Client: The target is the PDZ domain of Xenopus laevis glutamate receptor-interacting protein 2: TIEITLCKEGNSFGFVMRGGAHEDWHKSRALVVTYVRPGGPADREGTLKVGDRLLCVDGISLHNITHTDALSILRQCSQEGVFQIEYDV

The starting minibinder is: SLLSDAEAEALIDEQVRNFIAAVRENNGGGGSEAPVPPSTVRAFRNKIKDEKDADVIALYFIFAA

Structure prediction before any mutation:
């Protein structure tokens, strides 16, 4: 895994993602980056790419997490967030 | 439960529109009004094109982070 630190700009880290847990685990999908805003915090840091999986935010695991909980965790981040990511294999 | 091909396509089209909106909103903060590139849209659609379960399609939440 890879750990990166991103700083919010305008309440955003500069990427879009998709996915989320489902009560039937066969239907659950990983949280995957779908877009990195050119010139945004994630793009300037340079590590995060489309297809990467988001595993943890500030030490909080996103494994089996719903989108509602994921949004809450990201919203509760201060201006800095420490992300653990995994490249799409 | 599973959807027909036409029903799945309609829900997938809705999620594609949600993706486009999320990208545009994320871009707005960066000062770019550039259209979402068609290749970016096509790549997103390809990731979800085989989903036939309405619950799964609906759980592809899309948000600018």
């Amino acid at each position: 895994t890879i750990e990166i630190t991103l700083c919010k700009e305008g309440n955003s880290f500069g990427f879009v993602m998709r996915g989320g847990a489902h009560e039937d685990w066969h239907k659950s999908r990983a949280l995957v980056v779908t877009y990195v805003r050119p010139g945004g915090p994630a793009d300037r840091e340079g590590t995060l790419k489309v297809g990467d999986r988001l595993l943890c935010v500030d030490g909080i695991s996103l494994h089996n997490i719903t989108h509602t909980d994921a949004l809450s965790i990201l919203r509760q981040c201060s201006q800095e967030g420490v992300f653990q990511i995994e490249y799409d294999v | 439960s599973l959807l027909s091909d036409a029903e799945a396509e309609a829900l997938i089209d809705e999620q594609v529109r949600n993706f486009i909106a999320a990208v545009r909103e994320n871009n707005g903060g960066g000062g770019s009004e550039a259209p979402v590139p068609p290749s970016t849209v096509r790549a997103f659609r390809n990731k979800i094109k085989d989903e036939k379960d309405a619950d799964v399609i609906a759980l592809y939440f899309i948000f600018a982070a």

Consultant: The structures and binding effects here are model predictions, so experiments might show something different.

Client: The first step is A65V. The binder's terminal Ala65 touches target Phe15 and makes backbone hydrogen bonds with it and Phe13. What happens?

Consultant: Predicted affinity is about the same, so alanine stays. Valine adds target Met17, Leu74 and a backbone bond to Ser12, but contacts lost elsewhere may offset these.

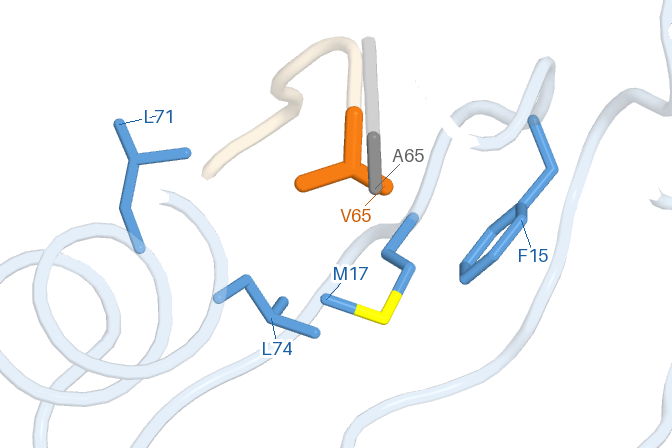
A65V, old side chain gray and new orange, with target Phe15, Met17, Leu71 and Leu74 in blue. Dashes in these pictures mark polar contacts in a single prediction; the discussion ignores those that don't recur across predictions.

Client: And N26Y? Asn26, in the binder's first helix, hydrogen-bonds to target Ser12 and Arg37 and lies against Gly14 and Val16.

Consultant: It is a poorer predicted binder. The variant cannot be placed reliably, so crowding by the ring is only a guess.

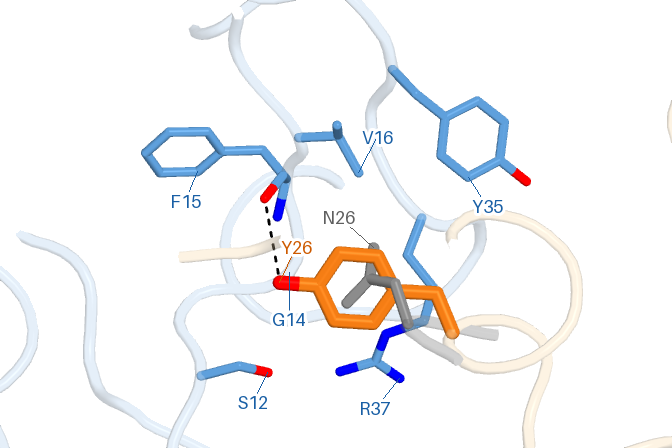
N26Y with target Ser12, Gly14, Val16 and Arg37.

Client: What about I62P, in the binder's tail, where isoleucine only grazes target Val16, Met17 and Arg18?

Consultant: A predicted gain makes this the incumbent, the best design so far. Proline itself touches little, but binder Asp55 now hydrogen-bonds to target His22, and binder Leu59 shifts from His22 to Gly19 and Gly20. Proline restricts the backbone, which may hold the tail ready to pair with the target's strand.

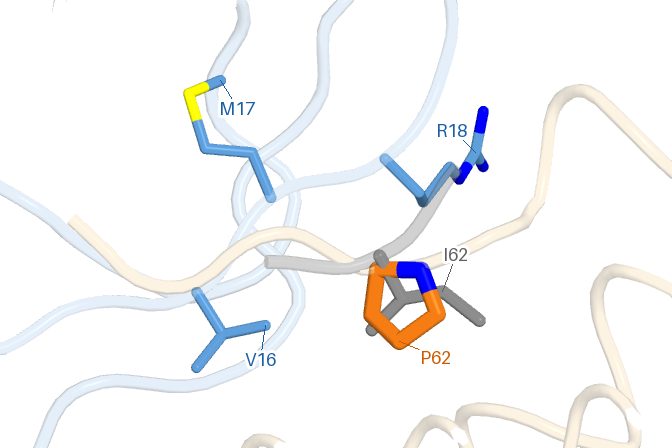
I62P beside target Val16, Met17 and Arg18.

Client: How does A65V fare alongside Pro62? Alanine here touches target Phe15 and bonds to the backbone from Phe13 to Phe15.

Consultant: Predicted binding hardly changes, and the incumbent stands. Valine reaches target Leu74 and bonds to Ser12, without evident benefit.

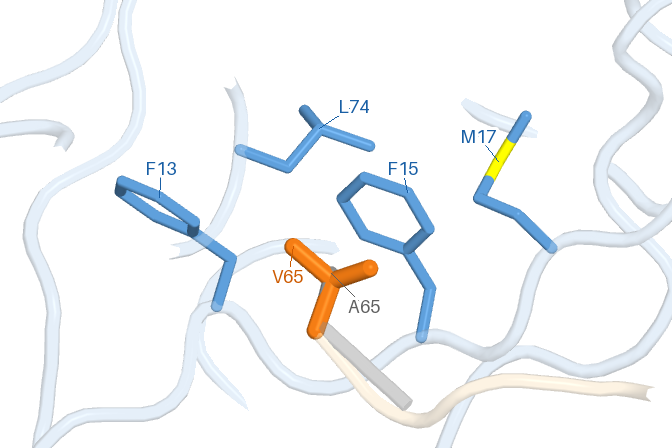
A65V with target Phe13, Phe15, Met17 and Leu74.

Client: Suppose P62L and A65L come together, replacing the proline that skims target Val16 and Met17 and the alanine against Phe15.

Consultant: That is a large predicted loss, with no dependable bound structure. The tail may lose rigidity, or the terminal leucine may be too large; this step cannot separate the two.

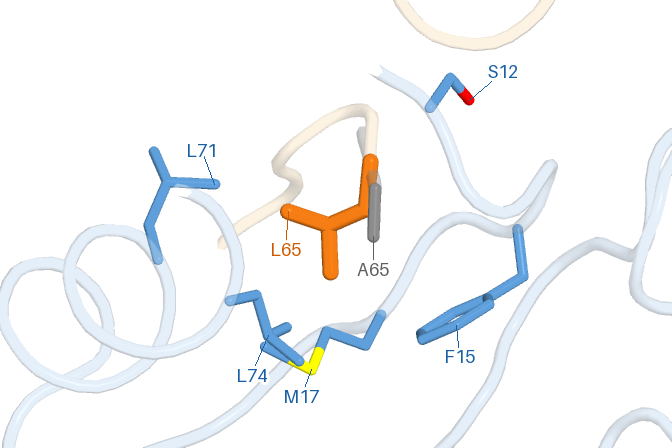
A65L with target Phe15, Met17, Leu71 and Leu74.

Client: What of F19Q with N26G? In the first helix, Phe19 rests on target Thr34 and Tyr35, while Asn26 bonds to target Ser12 and Arg37.

Consultant: Predicted affinity is far lower, and the new contacts are uncertain. Removing an aromatic surface could hurt, as could a helix-loosening glycine.

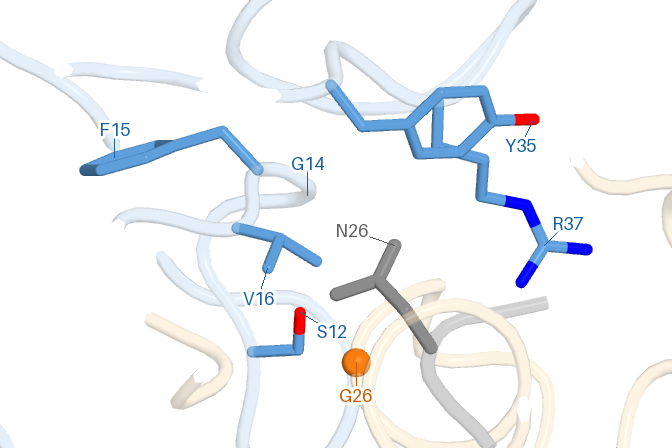
N26G near target Ser12, Gly14, Val16 and Arg37.

Client: And N26V with F61Q? Asn26 has those same bonds, and Phe61, in the tail, brushes target Met17, Arg18 and His67.

Consultant: This is a better predicted binder, and both substitutions carry forward. Val26 sits against target Gly14, Val16 and Arg37 without the hydrogen bonds, while Gln61 gains a backbone hydrogen bond with target His67. Binder Ala22 also meets target Val16. Compact nonpolar packing may help, as may replacing an underused ring, but neither effect is isolated.

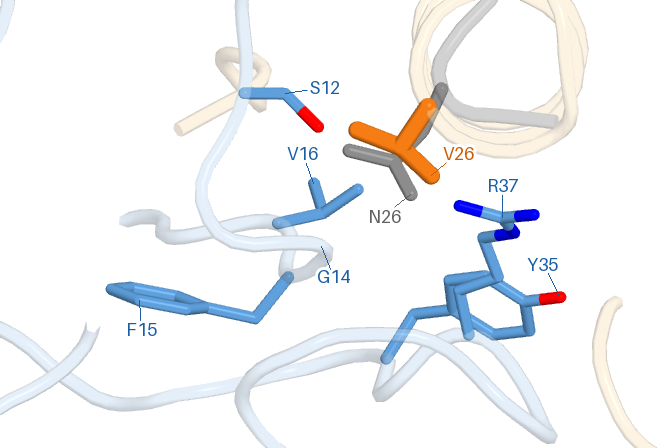
N26V with target Gly14, Val16 and Arg37.

Client: Next is V26L with A65V. Val26 covers target Gly14, Val16 and Arg37, and Ala65 meets target Phe15.

Consultant: Predicted affinity stays about level, so neither is kept. Leu26 trades target Val16 for Phe15 and Tyr35, and Val65 reaches target Leu74. A somewhat larger aliphatic residue seems tolerable at 26.

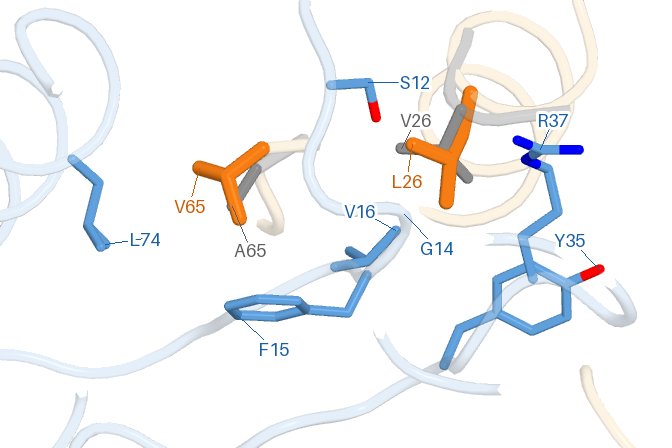
V26L and A65V with target Gly14, Phe15, Tyr35, Arg37 and Leu74.

Client: What about Y60Q and Q61L? Tyr60, in the third helix, lies against target Arg18 and Arg29; Gln61 bonds to target His67.

Consultant: There is no clear predicted change, and the incumbent remains. Gln60 hydrogen-bonds to target Arg18 and Leu61 leans on target His67, perhaps an even exchange of packing and polar contacts.

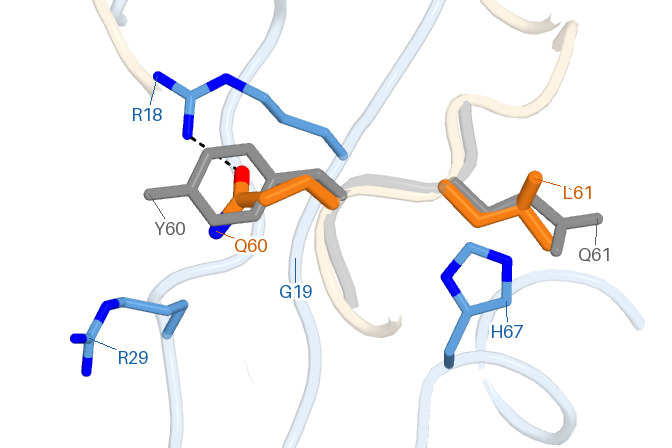
Y60Q and Q61L with target Arg18, Arg29 and His67.

Client: And Q61L with L59H? Besides Gln61's bond to target His67, this involves Leu59, which touches target Gly20 and Ser28 and pairs with Gly19's backbone.

Consultant: The pair brings a predicted loss. His59 moves to target His22 and loses the Gly19 bond, while Leu61 makes little contact. Since the previous step tolerates Leu61, histidine is the likelier cause.

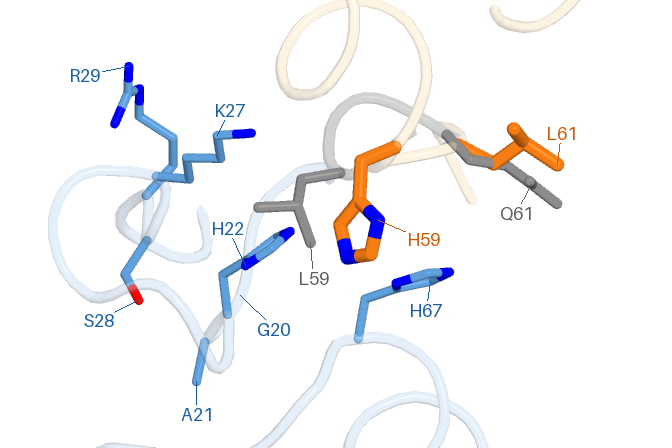
L59H and Q61L with target Gly20, His22, Ser28 and His67.

Client: How about N27I with F63L? Asn27 hydrogen-bonds to target Tyr35. Phe63, in the tail, nestles among target Met17, His67, Leu71 and Leu74.

Consultant: Predicted binding is much the same, and neither is adopted. Ile27 loses the bond, which appears dispensable. Leu63 misses target Leu74 but keeps the other contacts and the backbone pairing with Met17, which may suffice.

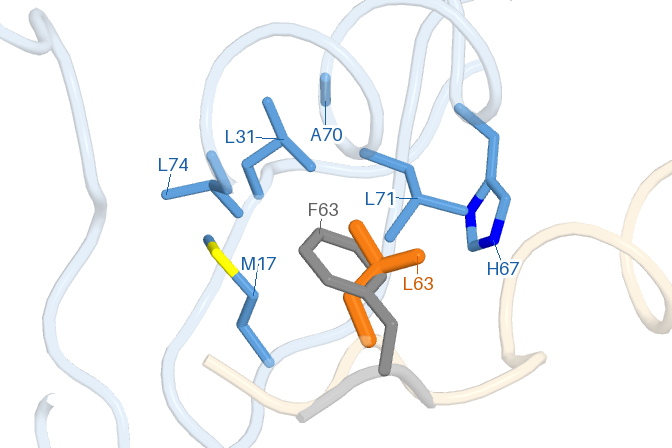
F63L among target Met17, His67, Leu71 and Leu74.

Client: What do V23W and V56Y do? Val23 touches target Tyr35, and Val56, in the third helix, touches target Lys27 and Arg29.

Consultant: They make a poorer predicted binder. Trp23 bonds to target Tyr35 and Tyr56 to target Arg18, but binder Asp53 loses its salt bridge to target Lys27. The added bulk may displace that charge pair, though either substitution could be responsible.

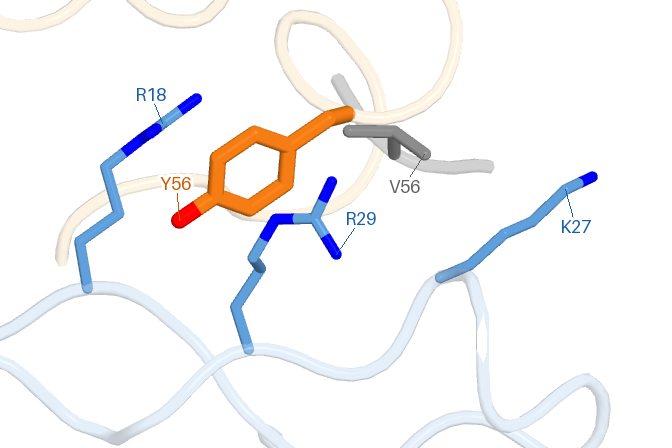
V56Y with target Arg18, Lys27 and Arg29.

Client: And Y60K alone, replacing the ring against target Arg18 and Arg29?

Consultant: Predicted affinity is lower. Lysine puts a positive charge near both arginines. Repulsion would explain why neutral glutamine seems tolerated here and lysine does not.

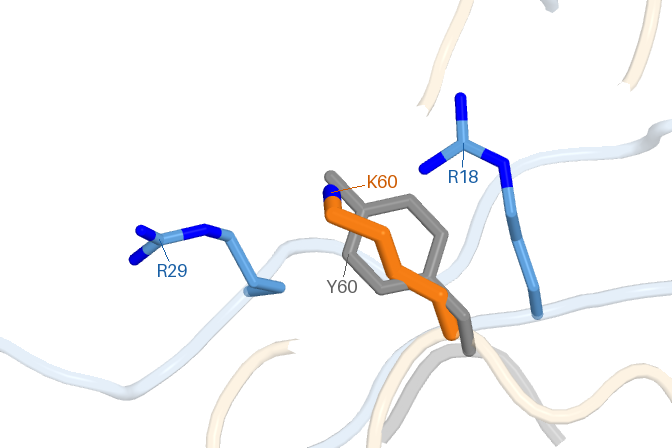
Y60K beside target Arg18 and Arg29.

Client: What about V23I, at the first-helix valine against target Tyr35?

Consultant: It is a predicted tie, so valine stays. Isoleucine keeps the same partner, and its extra carbon apparently adds little.

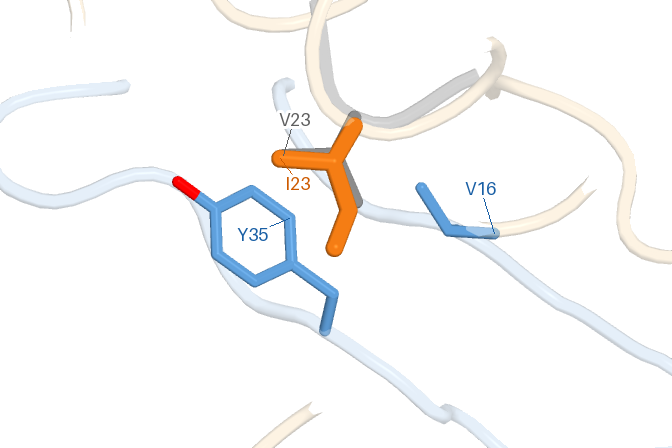
V23I with target Val16 and Tyr35.

Client: Now K47E with A65V? Lys47, in the second helix, scarcely reaches target Arg18, and Ala65 still rests on target Phe15.

Consultant: Predicted affinity is higher, and both join the incumbent. Glu47 forms a salt bridge with target Arg18 and a hydrogen bond to Thr34. Val65 adds target Met17, Leu74 and the Ser12 bond. Since A65V is neutral in earlier steps, the charge reversal probably matters more, though it is never tested alone.

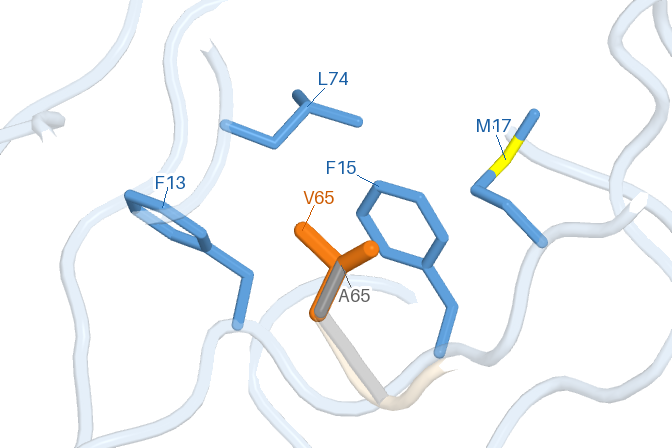
A65V among target Phe13, Phe15, Met17 and Leu74.

Client: And F44L with D53T? Phe44, in the second helix, contacts target Thr34, and Asp53, in a loop, pairs with target Lys27.

Consultant: The result is a far poorer predicted binder. Leu44 still meets target Thr34, but Thr53 has no lasting partner, and binder Glu47 loses its bridge to target Arg18. Lost charge pairing is a plausible cause, though leucine may contribute.

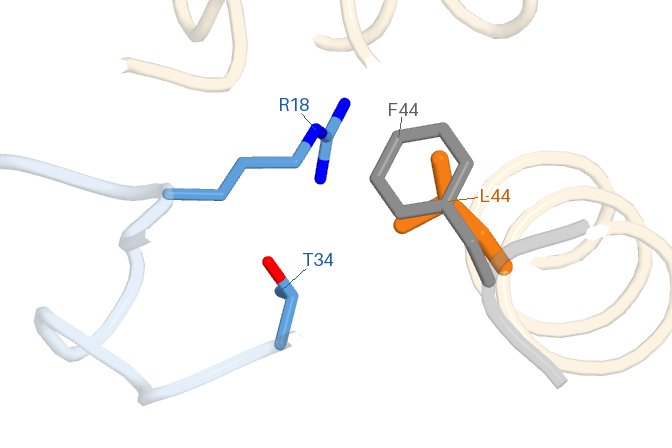
F44L with target Arg18 and Thr34.

Client: What of D53N with V56I? Both original residues contact target Lys27, and the valine also touches Arg29.

Consultant: The predicted loss is large. Ile56 keeps both partners, but Asn53 disengages and binder Glu47 loses its bonds to target Arg18 and Thr34. Both steps that neutralize position 53 fare badly, suggesting its charge matters, although each includes another substitution.

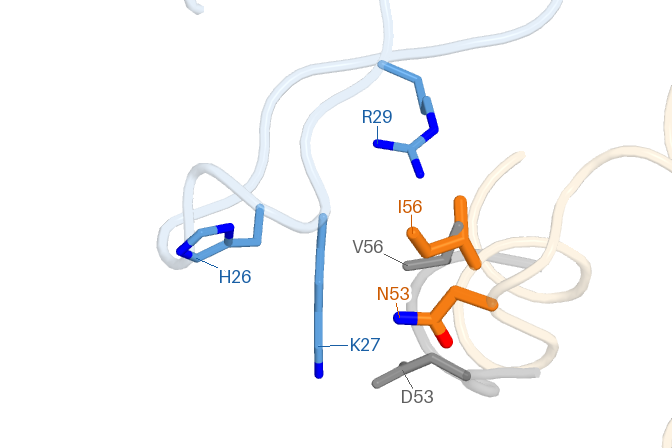
D53N and V56I with target His26, Lys27 and Arg29.

Client: How does V26W fare, where valine lies on target Gly14, Val16 and Arg37?

Consultant: Predicted affinity falls. Tryptophan retains only Arg37, and binder Ala22 loses target Val16. Together with the tyrosine result, this suggests the site is too shallow for large rings.

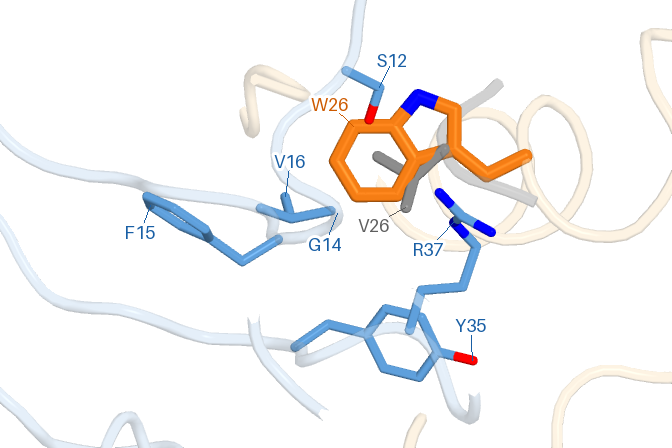
V26W with target Gly14, Val16 and Arg37.

Client: And E14R, at a first-helix glutamate with no persistent target contact?

Consultant: Predicted binding is essentially unchanged, so glutamate stays. Arginine finds no partner either, probably because it is too far from the target.

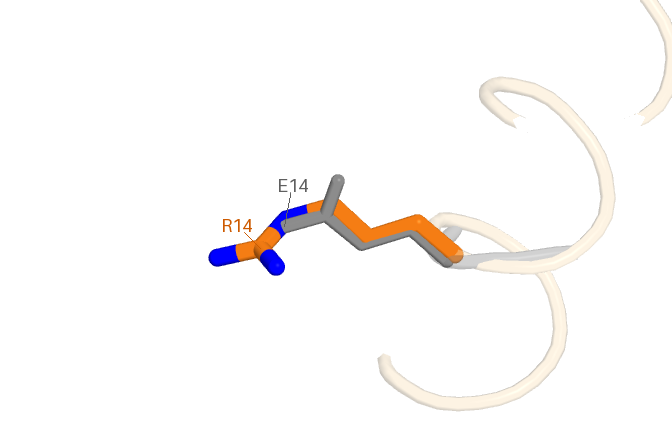
E14R, with no target residue near enough to draw.

Client: Which design is best overall?

Consultant: The incumbent with N26V, K47E, F61Q, I62P and A65V, a far better predicted binder than the start, with a confidently modelled interface: SLLSDAEAEALIDEQVRNFIAAVREVNGGGGSEAPVPPSTVRAFRNEIKDEKDADVIALYQPFAV

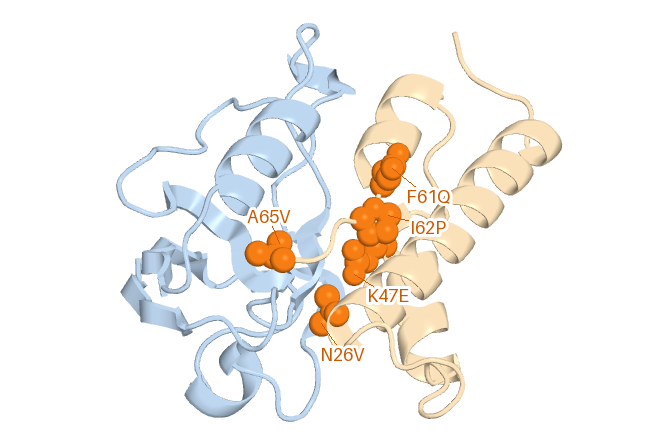
The final complex, target pale blue and binder pale orange, with side chains that differ from the start as orange spheres.

Client: What does this target want from a binder?

Consultant: The predictions favor a C-terminal segment that pairs with the target's backbone: binder Leu59 with target Gly19, Phe63 with target Met17, and Val65 with target Phe13 and Phe15. Proline suits position 62, phenylalanine or leucine suits 63, and a small nonpolar residue suits 65.

They also favor acidic residues facing the target's basic surface, especially binder Asp53 at target Lys27 and Glu47 at target Arg18, with a neutral residue at 60. Binder Phe19, Val23 and Phe44 supply nonpolar cover for target Thr34 and Tyr35, and a modest aliphatic side chain fits position 26.

They disfavor large rings at 26 and positive charge at 60. With less certainty, because the substitutions come in pairs, they also argue against neutralizing Asp53, placing histidine at 59, or putting large rings at 23 and 56 together.